The starting design was a nanobody set against a largely helical face of an ACB domain-containing protein from Agaricales. All structures and binding changes described here were computed from predicted interfaces, and none was measured.

Target sequence: MRPFSSREFYIPRQSSSAIMSEAKFNKAVEIIQSLPKDGPVKPSQEDQLFFYARYKQATIGDVNTTRPGMLDFTGKAKWDAWASVKGTSKEDAYKQYVERLIEILKAAGDEASKKHIEEIEAA

Starting nanobody: QVQLQESGGGLVQAGGSLRLSCAGSGRNVSFYSMAWFRQAPGKEREFVSSINLDDGSTVYRDSVKGRFTIARDNAANAVYLQMNSLKPEDTAVYYCAASRGVFGPEYWGQGTQVTVSS

The two are predicted to dock like this:
Amino acid sequence: MRPFSSREFYIPRQSSSAIMSEAKFNKAVEIIQSLPKDGPVKPSQEDQLFFYARYKQATIGDVNTTRPGMLDFTGKAKWDAWASVKGTSKEDAYKQYVERLIEILKAAGDEASKKHIEEIEAA
Amino acid sequence: QVQLQESGGGLVQAGGSLRLSCAGSGRNVSFYSMAWFRQAPGKEREFVSSINLDDGSTVYRDSVKGRFTIARDNAANAVYLQMNSLKPEDTAVYYCAASRGVFGPEYWGQGTQVTVSS
Repeated sequence: MRPFSSREFYIPRQSSSAIMSEAKFNKAVEIIQSLPKDGPVKPSQEDQLFFYARYKQATIGDVNTTRPGMLDFTGKAKWDAWASVKGTSKEDAYKQYVERLIEILKAAGDEASKKHIEEIEAA
Repeated sequence: QVQLQESGGGLVQAGGSLRLSCAGSGRNVSFYSMAWFRQAPGKEREFVSSINLDDGSTVYRDSVKGRFTIARDNAANAVYLQMNSLKPEDTAVYYCAASRGVFGPEYWGQGTQVTVSS
């Protein structure tokens, strides 16, 4: 339960925060789409599905298509990732997208990634 | 072979409009997204706008929101950028880009010059 309430104001364990915004999400999307193919950020297939799913959840909402069949393995993987986040709010999808990108940028640790983190935090 | 070709650049006065076009060839590749980037002399290339080719959702750099509109033609693997209320700071070479996945562009056009005079 995470309603607007003063009774939880002192606990640092805050599992989600209402401070994440659409602006930070949009900046994160800009950054992901700007990352050089040959750069130090080397996303796995799992990372790509993670970002795909949260993008769809944030922009469309719950999965609203039929699972692809037969030999469409890529389509099934994408659909399954989106379905796995069914019920996630738009705000939480924004947050999860942004937080995972910051984790990836921190792990890369180069100057461009540090600048990108600053851009996200300032958005 | 995938090739992207921009057109529509030129010289325009501040406050004016231009429409950029980007046509893709090589219809054997399905793009996830297409985007516009720009690079002014002495500056790093920067993101302008993108469109998801599955659902048409768009993202804009803050400085162009409300002035630029990206649109798609999925049948042609093409995108357009309508640029209104142009400012001298919009002067740059504009590049069309495309990706098969969520991360950064895999394919780039050659660029088209946009010059906005005051």

Residues are numbered sequentially along each chain, not by an antibody scheme. In the binder's CDR3, Phe103 nestled among target Ile32, Leu35, Pro43, Gln48 and Phe51, while Gly104 made a backbone-to-backbone hydrogen bond with target Ile32. Binder Val102 and Tyr32 (CDR1) leaned on target Tyr52. In CDR2, Ser50 and Ser57 hydrogen-bonded to target Gln33 and Tyr55 respectively, Asp55 paired with target Lys56, and Val59 touched target Val29. Framework residues Phe37 and Phe47 rested on target Ser34 and Glu30.

Each mutant was built on, and compared with, the best design so far, called the reference.

## Mutant 1: Y32D/D55I/T58A

Predicted affinity following Y32D/D55I/T58A turned out far lower. In the reference, binder Tyr32 lay against target Tyr52, Asp55 formed a salt bridge with target Lys56 and touched Ile60, and Thr58 only grazed target Tyr55. The mutant could not be placed reliably, so its contacts were unknown. Giving up both an aromatic contact and a charge pair was a plausible cause, but no single change could be blamed.

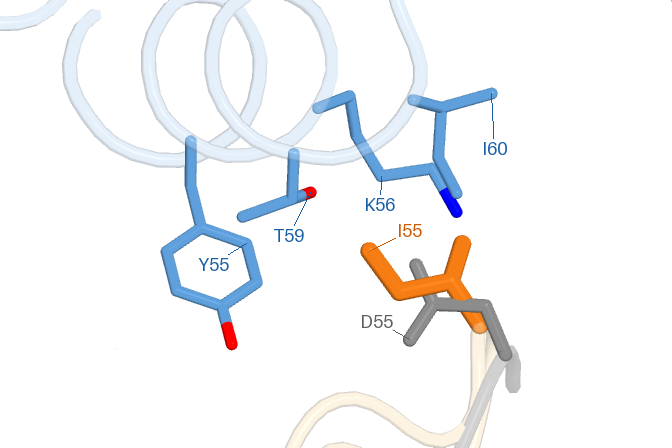
D55I laid onto the reference pose, with the old side chain in gray, the new one in orange, and target Tyr55, Lys56, Thr59 and Ile60 in blue. These views use one predicted model apiece and draw its polar contacts as dashes; the text goes by what most predictions agree on, which may be fewer bonds.

## Mutant 2: S57R

With S57R, interaction with the target was predicted to be disfavoured. The small CDR2 serine had sat against target Tyr55 and hydrogen-bonded to it, whereas arginine lay against target Thr59. Binder Asp55 also came away from target Ile60, and binder Val59 from target Val29. In this setting the long side chain seemed to unsettle its neighbours without gaining a polar partner.

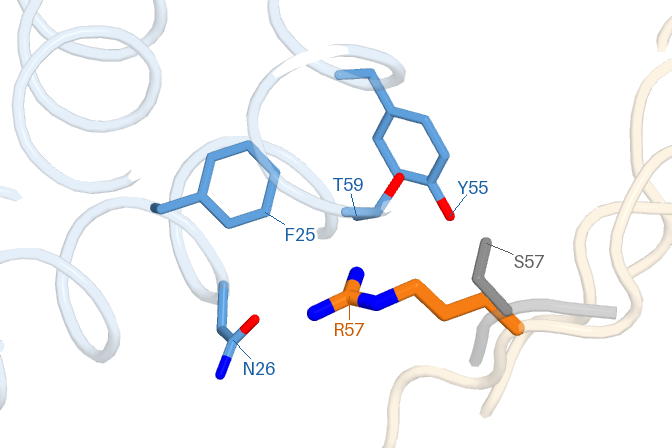
S57R beside target Phe25, Asn26, Tyr55 and Thr59.

## Mutant 3: V59G/G104D

The call for V59G/G104D was that modelled binding went sharply down, and no dependable pose emerged. Glycine at binder position 59 removed the side chain that had met target Val29. Aspartate at 104 added bulk and charge where the CDR3 backbone had bonded to target Ile32. Either change could have been responsible.

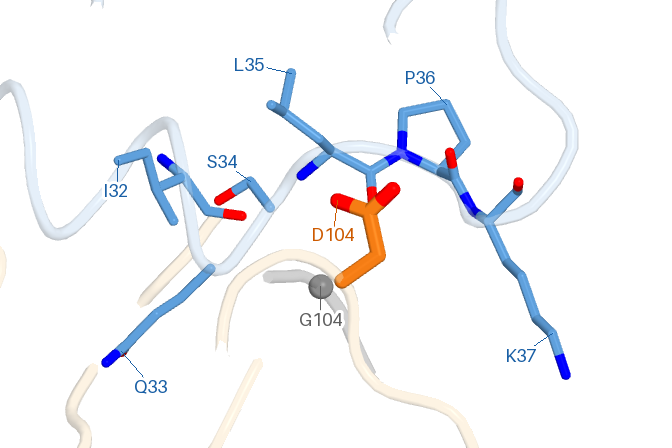
G104D overlaid on the reference pose, next to the target stretch from Ile32 to Lys37.

## Mutant 4: D54G/G104I

Computed affinity after D54G/G104I came out much lower. Binder Asp54 had only brushed target Tyr52, Lys56 and Lys78, while Gly104 held the backbone bond to target Ile32. That made the branched isoleucine the likelier culprit, though the mutant gave no trustworthy structure and a glycine might also have loosened CDR2.

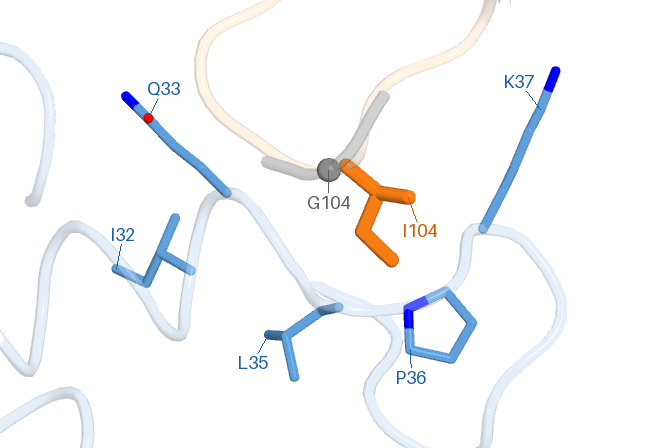
G104I laid onto the reference pose, near target Ile32, Gln33, Leu35 and Lys37.

## Mutant 5: V59W

Under V59W, the modelled interaction was strongly disfavoured. Valine at this CDR2 position had touched target Val29. Tryptophan spread across target Phe25, Asn26, Val29, Tyr55 and Thr59 and hydrogen-bonded to that tyrosine, while binder Phe47 gained contact with target Gln33. These added contacts did not explain the loss, a reminder that touching more of the target need not improve a design.

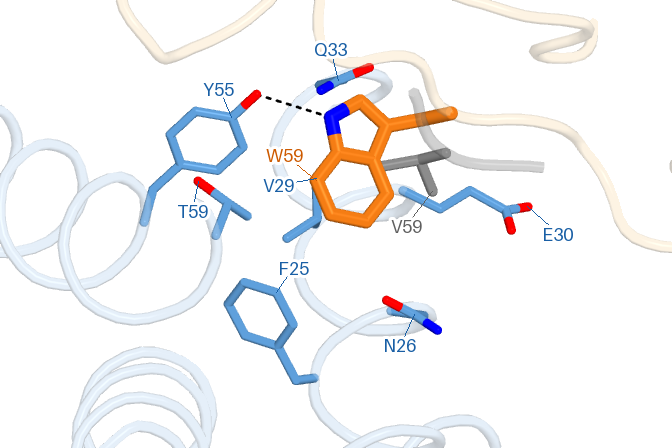
V59W among target Phe25, Asn26, Val29, Tyr55 and Thr59.

## Mutant 6: G104I

For G104I, the prediction was that binding fell steeply. No reliable pose was found, so this change was enough to do the kind of damage seen in mutant 4. Glycine lets two backbones approach closely and adopts conformations that a branched residue resists. The hydrogen bond between binder Gly104 and target Ile32 probably depended on one or both properties.

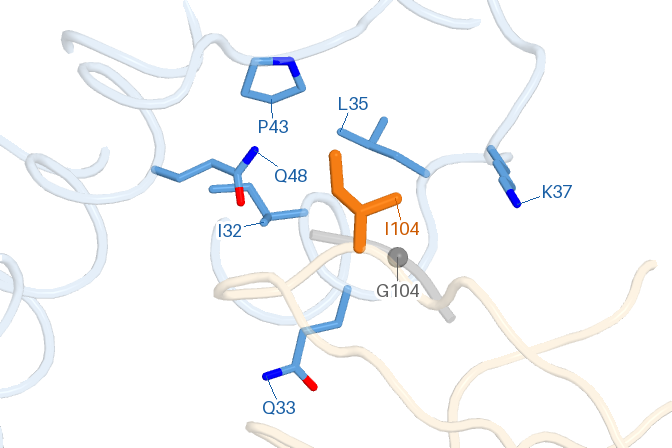
G104I with target Ile32, Leu35, Pro43 and Gln48.

## Mutant 7: P105D

Predicted affinity following P105D proved far lower. This CDR3 proline had made only glancing contact with target Gln33 and Lys37, and the mutant could not be positioned with confidence, so contacts offered little explanation. Proline restricts the backbone, and it may have held the neighbouring Phe103 and Gly104 in a shape that fitted the target.

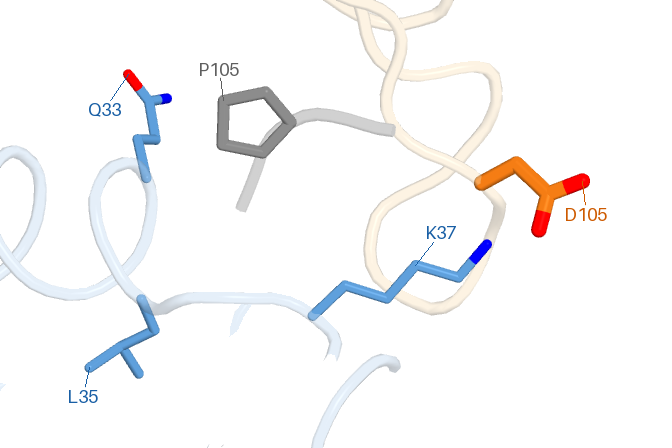
P105D overlaid on the reference pose, near target Gln33, Leu35 and Lys37.

## Mutant 8: D54E/S57R

With D54E/S57R, interaction with the target was predicted to be favoured. Where binder Asp54 had hardly reached the surface, the longer glutamate hydrogen-bonded to target Tyr52 and formed a salt bridge with Lys78. Binder Arg57 gave up serine's hydrogen bond to target Tyr55 but stayed against the ring and bonded to target Asn26. Binder Asp55 moved from target Lys56 and Ile60 to Tyr55, binder Phe47 gained target Ser34, and binder Val59 lost target Val29.

Since S57R alone had hurt, the glutamate's extra reach apparently made the difference, either by itself or by letting the arginine settle differently. Both changes were carried forward in the new reference.

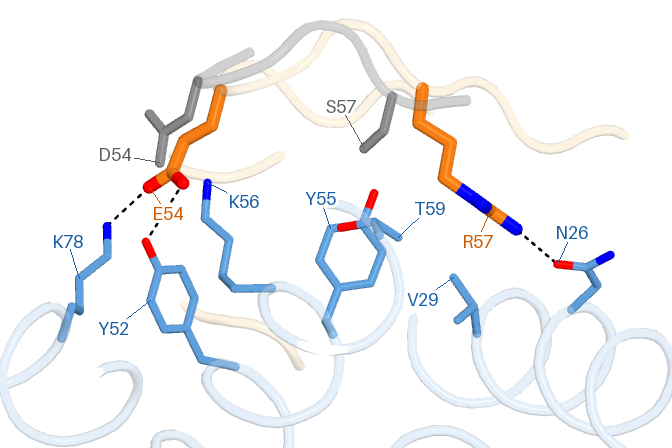
D54E and S57R with target Asn26, Tyr52, Tyr55, Lys56 and Lys78.

## Mutant 9: Y32E

The call for Y32E was a large drop in computed binding. The binder's ring no longer lay on target Tyr52, and the new glutamate paired with target Lys78. Binder Glu54 lost its own bridge to that lysine, and binder Asp55 and Arg57 stopped packing against target Tyr55. The change seemed merely to transfer a salt bridge between two acids, at the cost of aromatic packing.

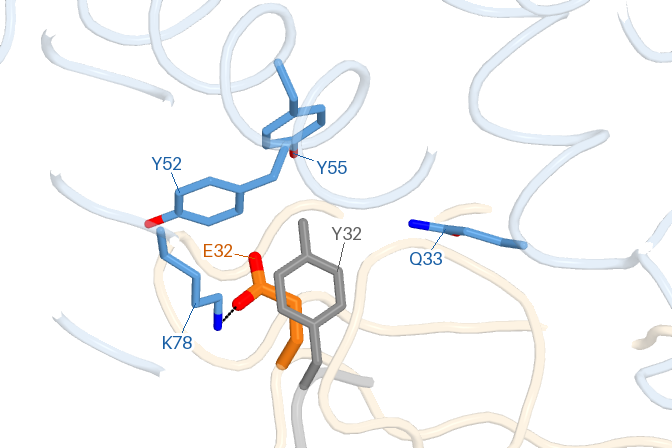
Y32E beside target Gln33, Tyr52, Tyr55 and Lys78.

## Mutant 10: Y32W

Modelled affinity after Y32W turned out essentially unchanged. Tryptophan kept the contact with target Tyr52 and extended to target Tyr55, which also gained a hydrogen bond from binder Asn52. A larger aromatic ring evidently fitted here, but it brought no clear benefit, and the reference kept its tyrosine.

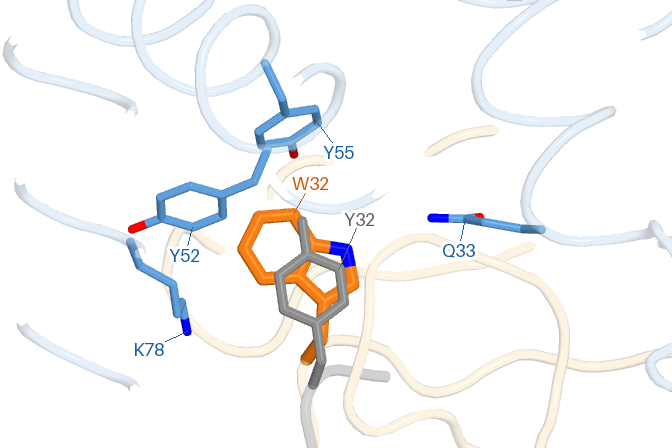
Y32W with target Gln33, Tyr52, Tyr55 and Lys78.

## Mutant 11: S50G/G101Y/F103L

Under S50G/G101Y/F103L, the computed interaction was heavily disfavoured, and no credible pose remained. The binder lost the Ser50 hydroxyl that had bonded to target Gln33, gained a bulky ring where Gly101 had skimmed target Gln48, and offered a smaller side chain to the pocket lined by target Ile32, Leu35 and Phe51. Each was a plausible cost, and their shares could not be separated.

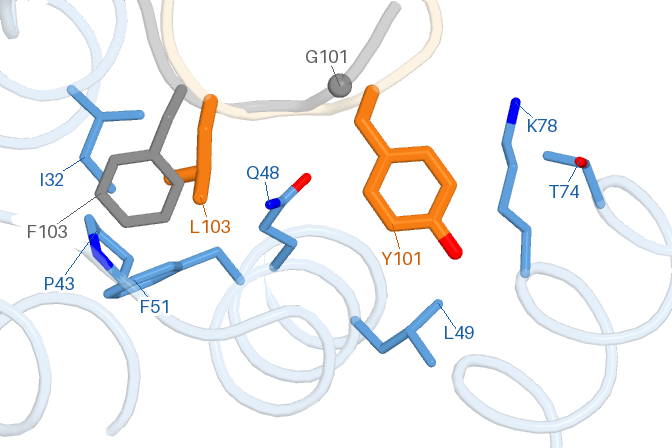
F103L and G101Y near target Ile32, Pro43, Gln48, Phe51 and Lys78.

## Mutant 12: L53W/E54D/G101W

For L53W/E54D/G101W, predicted binding was far down. Shortening binder Glu54 probably withdrew it from target Tyr52 and Lys78. The tryptophans replaced Leu53, which had no consistent target contact, and Gly101, at the edge of target Gln48. Without a dependable structure, the cause stayed open.

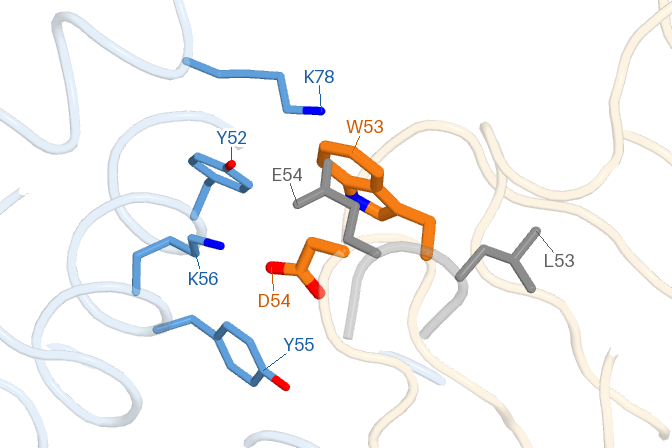
E54D and L53W laid onto the reference pose, with target Tyr52, Tyr55, Lys56 and Lys78.

## Mutant 13: Y32M/N52Y/F103L

Expected affinity following Y32M/N52Y/F103L came out much lower. Binder Met32 touched target Tyr52 and Tyr55. The tyrosine replacing binder Asn52, which had only grazed target Tyr55, lay against target Val29, Gln33 and Tyr55 and hydrogen-bonded to the glutamine. Leu103, however, kept only target Pro43 and Gln48, losing Ile32, Leu35 and Phe51.

Binder Arg100 and Val102 gained backbone hydrogen bonds to target Lys78 and Gln33, but the Gly104 backbone bond and the Glu54 salt bridge disappeared. An underfilled pocket and a shifted CDR3 offered a reasonable explanation, although F103L was not tested alone.

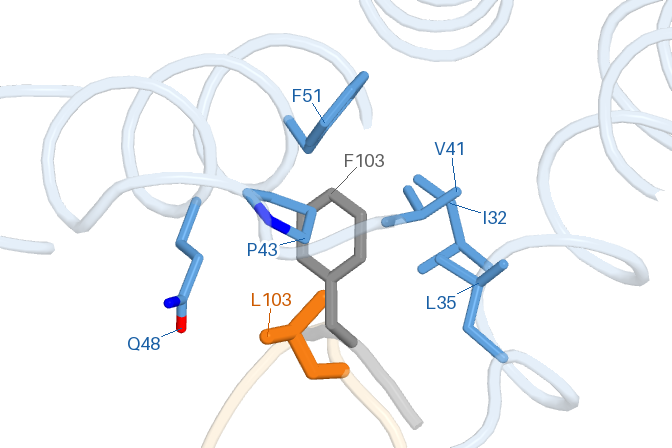
F103L among target Ile32, Leu35, Val41, Pro43, Gln48 and Phe51.

## Mutant 14: Y32W/N52Q

With Y32W/N52Q, the interaction was predicted to be disfavoured. Binder Trp32 again covered target Tyr52 and Tyr55, and Gln52 pressed on target Tyr55, which asparagine had scarcely reached. Binder Asp55 lost its packing on that ring, and Glu54 its bridge to target Lys78. Because Y32W alone was neutral, the longer glutamine appeared responsible in this pairing, perhaps by crowding CDR2.

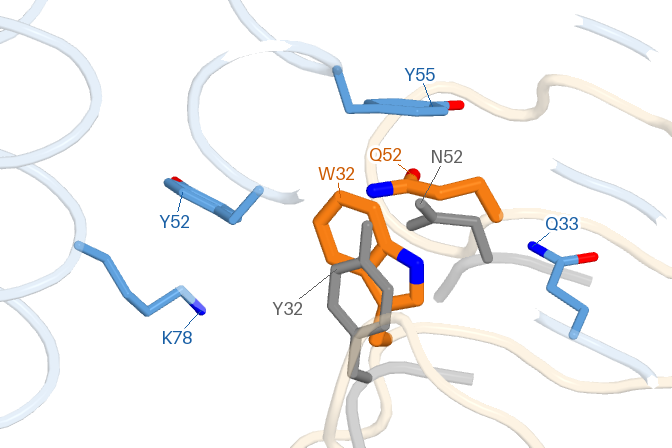
Y32W and N52Q beside target Gln33, Tyr52, Tyr55 and Lys78.

## Mutant 15: L53W

The call for L53W was that modelled binding dropped sharply. Binder Leu53 had no lasting contact with the target and the mutant had no reliable pose, so contacts could not account for this. The leucine may have supported the shape of CDR2. This change alone could have been enough to undo mutant 12.

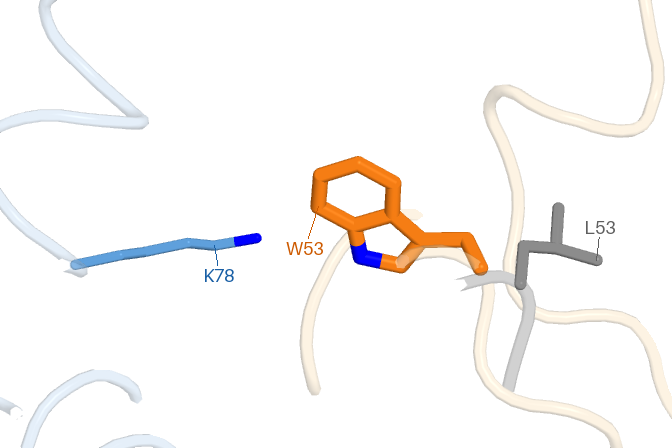
L53W with target Lys78.

## Mutant 16: Y32W/G101Q/E106D

Predicted affinity following Y32W/G101Q/E106D turned out higher. Binder Trp32 spanned target Tyr52 and Tyr55. In CDR3, Gln101 lay along target Gln48, which glycine had only skimmed, and hydrogen-bonded to target Gln45. Asp106 formed a salt bridge with target Lys37, which the longer glutamate had merely brushed.

Binder Asn52 and Val102 gained packing on target Tyr55 and Phe51 respectively, and Phe103 gained a backbone bond to target Gln48. Binder Phe47 left target Ser34, and Asp55 and Arg57 ceased packing on target Tyr55. Given the neutral result for Y32W, the new polar contacts in CDR3 probably supplied the gain, though neither change was isolated. All three changes entered the reference.

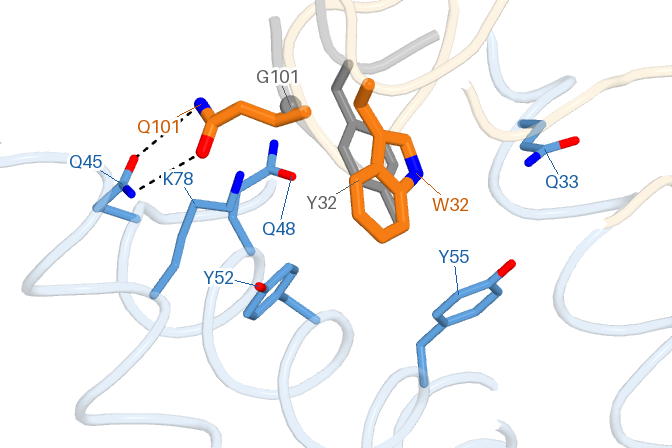
Y32W and G101Q with target Gln45, Gln48, Tyr52 and Tyr55.

## Mutant 17: D55T

Under D55T, the modelled interaction was favoured. By now binder Asp55 had no salt bridge and only faint contact with target Tyr55 and Thr59. Threonine rested against target Ile60, a nonpolar neighbour likely to suit its methyl group better than an unpaired charge.

Binder Arg57 gained a salt bridge to target Glu22, and Ser33 a hydrogen bond to target Gln33. Binder Val59 shifted from target Glu30 to Val29, while Phe103 lost a contact with target Asp47. Some of the benefit may therefore have been indirect. This mutant became the reference.

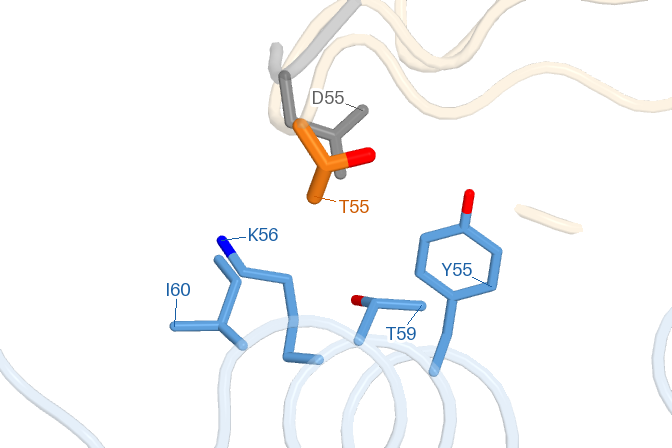
D55T beside target Tyr55, Lys56, Thr59 and Ile60.

## Mutant 18: E54Y/F103L

For E54Y/F103L, computed binding was steeply down, with no convincing pose. In the reference, binder Glu54 bridged both target Lys56 and Lys78, which a neutral tyrosine could not do. Leucine also offered less surface than Phe103 to the target pocket around Ile32 and Phe51. Either loss could have mattered, and neither change was kept.

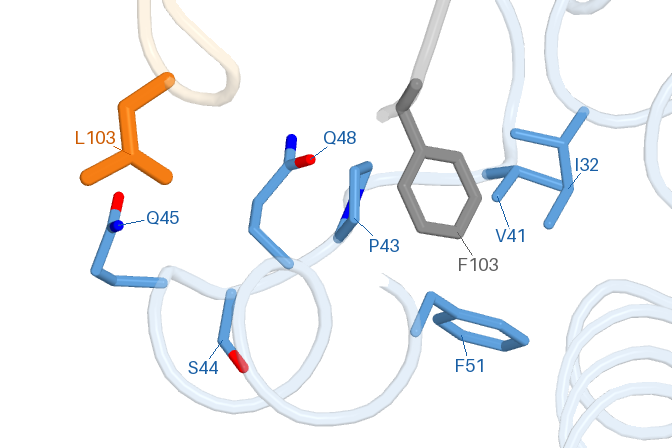
F103L overlaid on the reference pose, among target Ile32, Val41, Pro43, Gln48 and Phe51.

## The best design

Mutant 17 was the best overall, carrying Y32W/D54E/D55T/S57R/G101Q/E106D relative to the start. Its predicted binding was far better than that of the starting design, and its interface was modelled with confidence.

Final nanobody: QVQLQESGGGLVQAGGSLRLSCAGSGRNVSFWSMAWFRQAPGKEREFVSSINLETGRTVYRDSVKGRFTIARDNAANAVYLQMNSLKPEDTAVYYCAASRQVFGPDYWGQGTQVTVSS

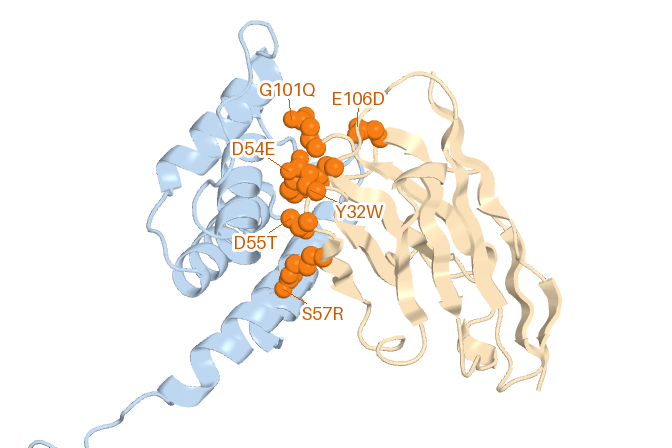
The whole final complex, with the target in pale blue, the binder in pale orange, and the side chains that differ from the start as orange spheres.

## What the target wanted

The predictions favoured a CDR3 with phenylalanine at 103, filling the mostly hydrophobic pocket of target Ile32, Leu35, Pro43, Gln48 and Phe51, followed by glycine at 104 for the backbone bond and proline at 105. On either side, they favoured the combination of glutamine at 101, facing target Gln45, and aspartate at 106, facing target Lys37.

In the other loops, they favoured an aromatic residue at binder position 32 against target Tyr52, an acid at 54 long enough to reach target Lys56 and Lys78, and a small uncharged threonine at 55 beside target Ile60. Binder Arg57 ended up paired with target Glu22 and Asn26, but was a liability when introduced without Glu54.

The changes to avoid, by these predictions, were a bulky side chain at binder position 104, an acid at 32 or 105, and tryptophan at 53 or 59. Every mutant with leucine at 103, an aromatic at 101 or a larger residue at 52 also fared worse, though always alongside other changes. Added contacts did not reliably help, particularly when they came at the expense of the salt bridge between binder Glu54 and target Lys78.